The target is a YbjN domain-containing protein from Micromonosporaceae, and the sequence used here may represent a single domain of it. The site lies across several β-strands and their adjoining loops, where nonpolar side chains mix with polar and charged ones.

Target sequence: MAPLSVQGITTALDDRGDRYYVDEDGTVGGQWGKGMLTFDRMGEQGEILHVRVVAQRRLPADRLMEAYAFCNAWNHDKLLPKAYVHDTGQGDLILAGDITTDLEHGVAAPQLGVLLHAAIVTSAQFADEVADLP

The binder is a 119-residue nanobody with this starting sequence: QVQLVESGGGLVQAGGSLRLSCAASGSIPIFNYMGWYRQAPGKQRELVAAINSFGKTEYADSVKGRFTISRDNAKNTVYLQMNSLKPGDTAVYYCNLEPLRLRRFVDYWGQGTQVTVSS

Numbering runs sequentially along each chain and follows no antibody scheme. Nothing here has been tested experimentally: all structures and effects on binding are computed. Every substitution is made in the binder, and each design is compared with its parent, the best design up to that point.

The first design, F31Y, alters a CDR1 phenylalanine that rests against target Y21, D23, T27, V28, G29 and T38. The substitution is predicted to weaken the interaction greatly. The variant cannot be placed reliably on the target, so its contacts are unknown, but such a closely surrounded ring may have no room for an added hydroxyl.

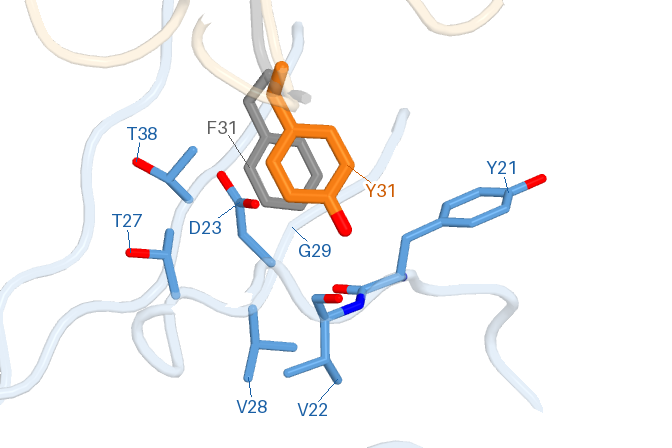
F31Y laid onto the parent's pose, with the old side chain in gray, the new one in orange and target residues, including Y21, D23, T27 and T38, in blue. Each close-up shows one of several predicted models, with close polar atoms joined by dashes; a bond that most other predictions lack is treated as absent in the text.

In CDR2, F54H replaces a ring that contacts target Y21, G30, Q31 and M36. This variant shows a large loss in computed affinity. No dependable binding geometry emerges, and the smaller, more polar histidine is plausibly a poor partner for the target's tyrosine and methionine.

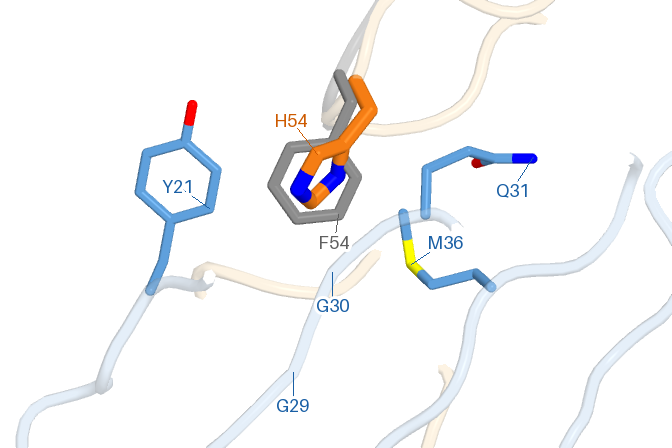
F54H beside target Y21, G30, Q31 and M36.

I30W+Y33N changes two CDR1 residues: I30 touches target D23 and hydrogen-bonds to it through the backbone, while Y33 lies against target M36 and V54. With both substitutions present, the binder's hold is expected to loosen sharply. The modelled complex is uncertain. Either the bulk of tryptophan or the loss of nonpolar surface at position 33 could be responsible.

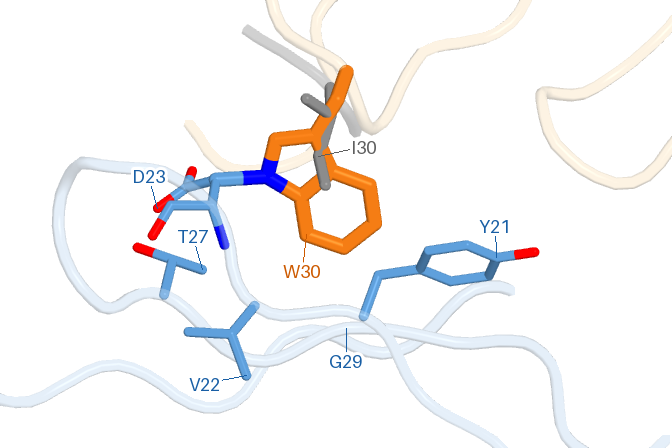
I30W with target Y21, V22, D23, T27 and G29.

In CDR3, E98T+R103L replaces a glutamate that forms a salt bridge with target R58 and an arginine that only grazes target M42 and R52. The predicted effect on binding is a large reduction. T98 scarcely reaches target R58 and I94, while L103 meets target M42 and makes a backbone hydrogen bond to target R52. Binder I30 also loses its hydrogen bond to target D23. The loss cannot be assigned to either substitution alone.

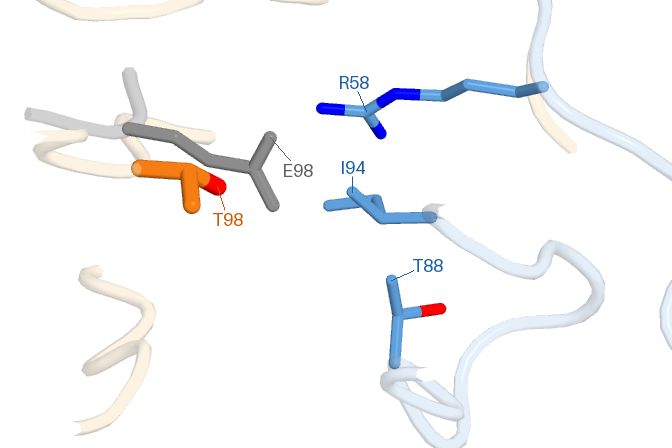
E98T with target R58, T88 and I94.

Binder N52, in CDR2, hydrogen-bonds to target Q31 and touches target M36. If N52D is introduced, the prediction is a severe impairment. The variant has no well-defined placement. Aspartate keeps the shape of asparagine but exchanges a hydrogen-bond donor for a negative charge, which probably suits neither neighbour.

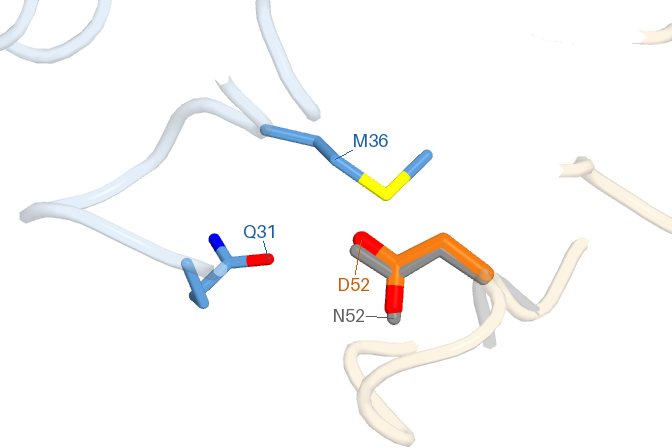
N52D laid onto the parent's pose, beside target Q31 and M36.

F105L shortens a CDR3 side chain that sits against target Y84, H86 and I94. The substitution markedly weakens the modelled interaction. No trustworthy contacts can be read from this design, but since leucine is also hydrophobic, the size or flat face of the ring seems to matter.

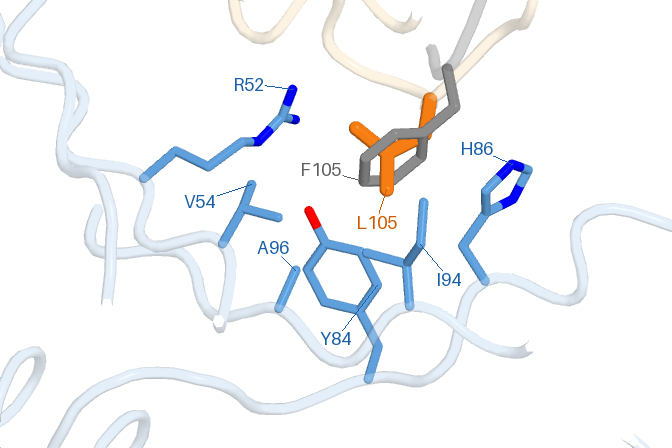
F105L among target V54, Y84, H86 and I94.

E98I exchanges the salt-bridging partner of target R58 for a branched, nonpolar residue. Computed affinity is essentially unchanged, and the starting design remains the parent. I98 only brushes target R58 and I94. Elsewhere, binder L100 gains a backbone hydrogen bond to target R52, binder R101 hydrogen-bonds to target T27, and binder F105 trades target I94 for V54. The salt bridge appears dispensable, although these adjustments may compensate for it.

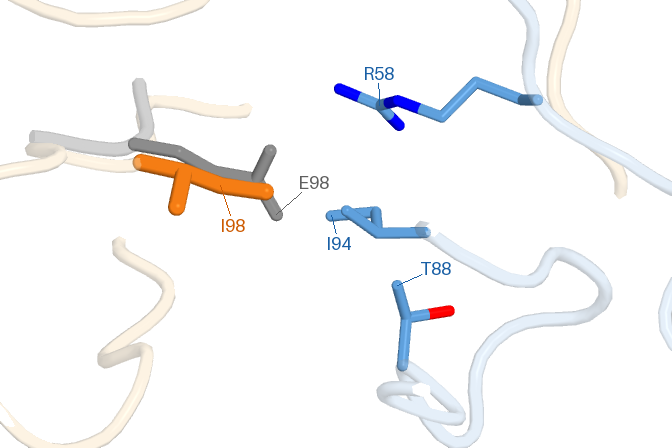
E98I with target R58, T88 and I94.

E58D removes a methylene from a CDR2 glutamate lying against target R57. With this substitution, the binder's hold is predicted to tighten, and the design becomes the parent. D58 retains that contact and hydrogen-bonds to the backbone of target R58, while binder Y33 gains a hydrogen bond to the backbone of target A55. The shorter side chain probably positions its carboxylate better for the target's main chain.

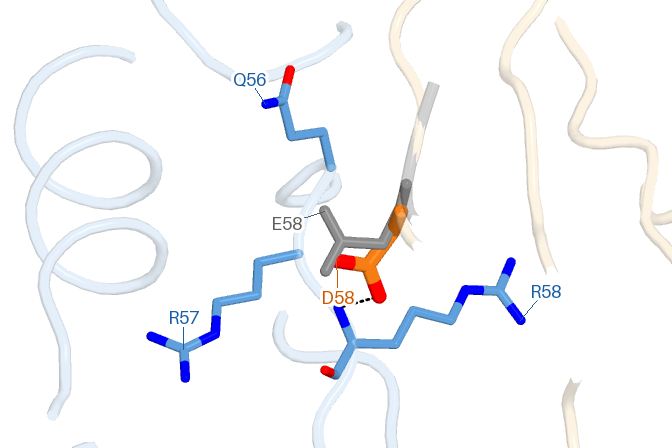
E58D beside target Q56, R57 and R58.

E98T+D107H alters both the glutamate paired with target R58 and a CDR3 aspartate that has no persistent contact with the target. Judged against the parent, the computed effect is an improvement, and both substitutions are carried forward. T98 makes no lasting contact, whereas H107 hydrogen-bonds to target H86 and rests against target T88. These new interactions may outweigh the lost salt bridge, though neither substitution is tested alone.

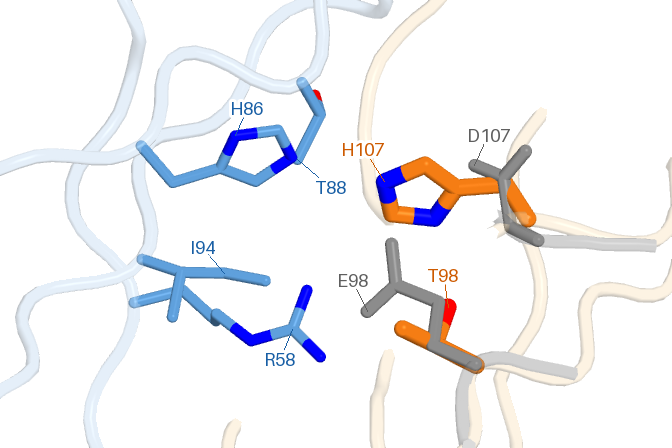
E98T+D107H with target R58, H86, T88 and I94.

Binder L100, in CDR3, contacts target M36, T38 and V54. If L100I is introduced, no appreciable change in binding is predicted, so the parent stands. I100 keeps the same neighbours and adds a backbone hydrogen bond to target R52, suggesting that either isomer covers this surface adequately.

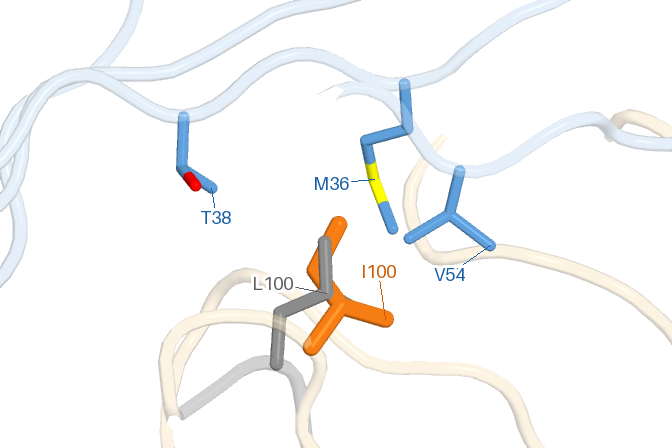
L100I against target M36, T38 and V54.

Y33K replaces a tyrosine that now covers target M36 and V54 and hydrogen-bonds to the backbone of target V54 and A55. The substitution is expected to weaken the interaction severely. The variant's position on the target is unresolved. A likely cause is the positive charge placed beside nonpolar residues and near target R58.

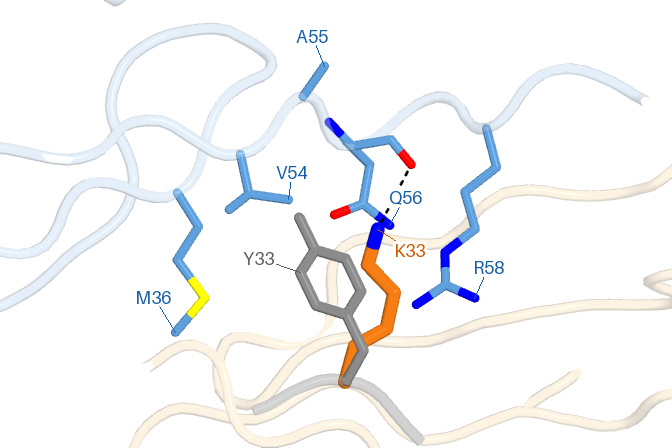
Y33K with target M36, V54, A55 and R58.

F105Q puts an amide in place of the ring that, in this parent, contacts target V54, H86 and I94. The variant shows a large loss in predicted affinity. Q105 retains only target H86. Binder R101 gains a salt bridge with target D23, but binder I30 loses its hydrogen bond to that residue, and binder R45 and N52 lose packing against target Q90 and M36, respectively. Together with F105L, this points to a need for a large hydrophobic ring.

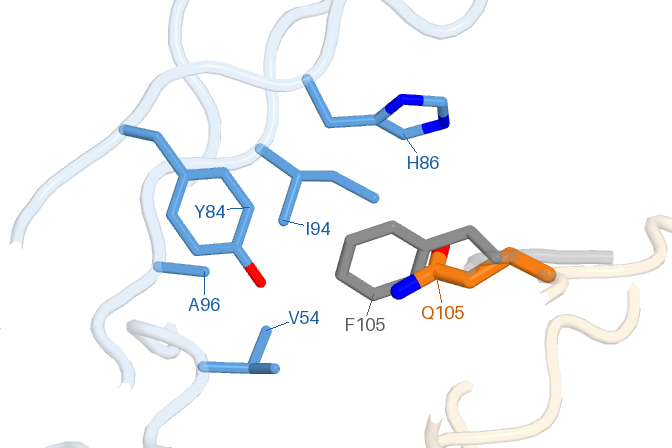
F105Q among target V54, Y84, H86 and I94.

Y33L introduces an aliphatic residue where tyrosine contacts target M36 and V54 and the backbone of target V54 and A55. With leucine present, the modelled hold tightens, and this design becomes the parent. L33 touches only target V54, and binder A50 now meets target R58. Binder I30 loses its hydrogen bond to target D23, and binder F31 its contact with target M36. The contacts do not readily explain the gain, although a compact nonpolar residue may fit more easily here.

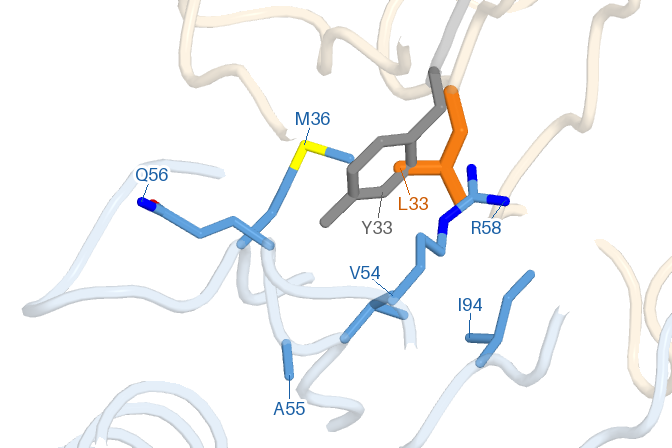
Y33L with target M36, V54, A55 and R58.

K56A truncates a CDR2 lysine that lies along target Q31 and Q56. Its predicted effect on binding is neutral, and it is not retained. A56 still touches target Q56, while binder F54 gains contact with target G29. The lysine's length and charge apparently contribute little.

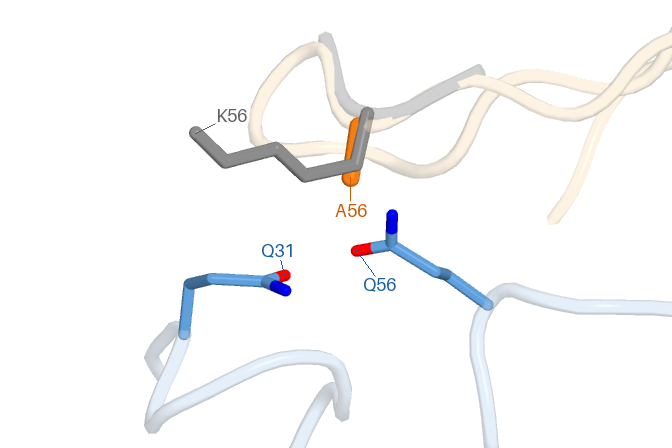
K56A beside target Q31 and Q56.

L100I is next made in the parent carrying L33, where binder L100 still contacts target M36, T38 and V54. The computed verdict is again no real change, and leucine stays. I100 preserves those contacts and adds a backbone hydrogen bond to target R52, and binder I30 recovers its bond to target D23. Additional hydrogen bonds evidently need not raise predicted affinity.

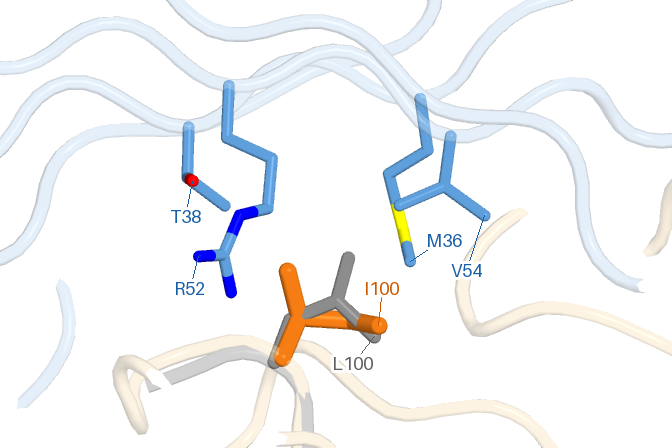
L100I with target M36, T38, R52 and V54.

The best design overall is Y33L+E58D+E98T+D107H, which has a confidently modelled interface and is predicted to bind far better than the starting nanobody.

Its sequence is: QVQLVESGGGLVQAGGSLRLSCAASGSIPIFNLMGWYRQAPGKQRELVAAINSFGKTDYADSVKGRFTISRDNAKNTVYLQMNSLKPGDTAVYYCNLTPLRLRRFVHYWGQGTQVTVSS

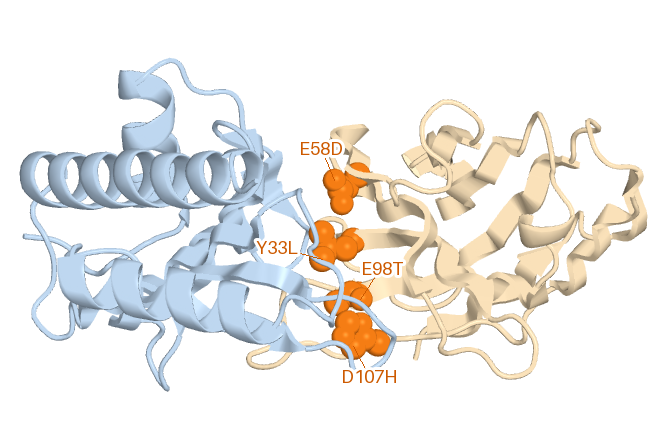
The final complex, with the target in pale blue, the binder in pale orange and the side chains that differ from the start as orange spheres.

The predictions favor a binder that anchors phenylalanines on the target's strands: F31 against target Y21 and T27 to G29, F54 against target Y21, Q31 and M36, and F105 against target V54, H86 and I94. Around target V54, they favor aliphatic side chains, with leucine at binder position 33 and leucine or isoleucine at 100. The preferred polar contacts are a neutral amide at binder position 52 for target Q31 and a short acid at 58 for the backbone of target R58. Histidine at 107, reaching target H86, is favored in combination with threonine at 98. Framework residues Y37, R45, L47 and W109 also engage target R58, Q90 and D92, but their importance is untested.

Neither the salt bridge from binder position 98 nor the lysine at 56 appears essential. The predictions disfavor a hydroxyl on the ring at 31, histidine at 54, loss of the ring at 105, and a positive charge at 33 or a negative one at 52. They also disfavor I30W+Y33N and E98T+R103L, although only as pairs.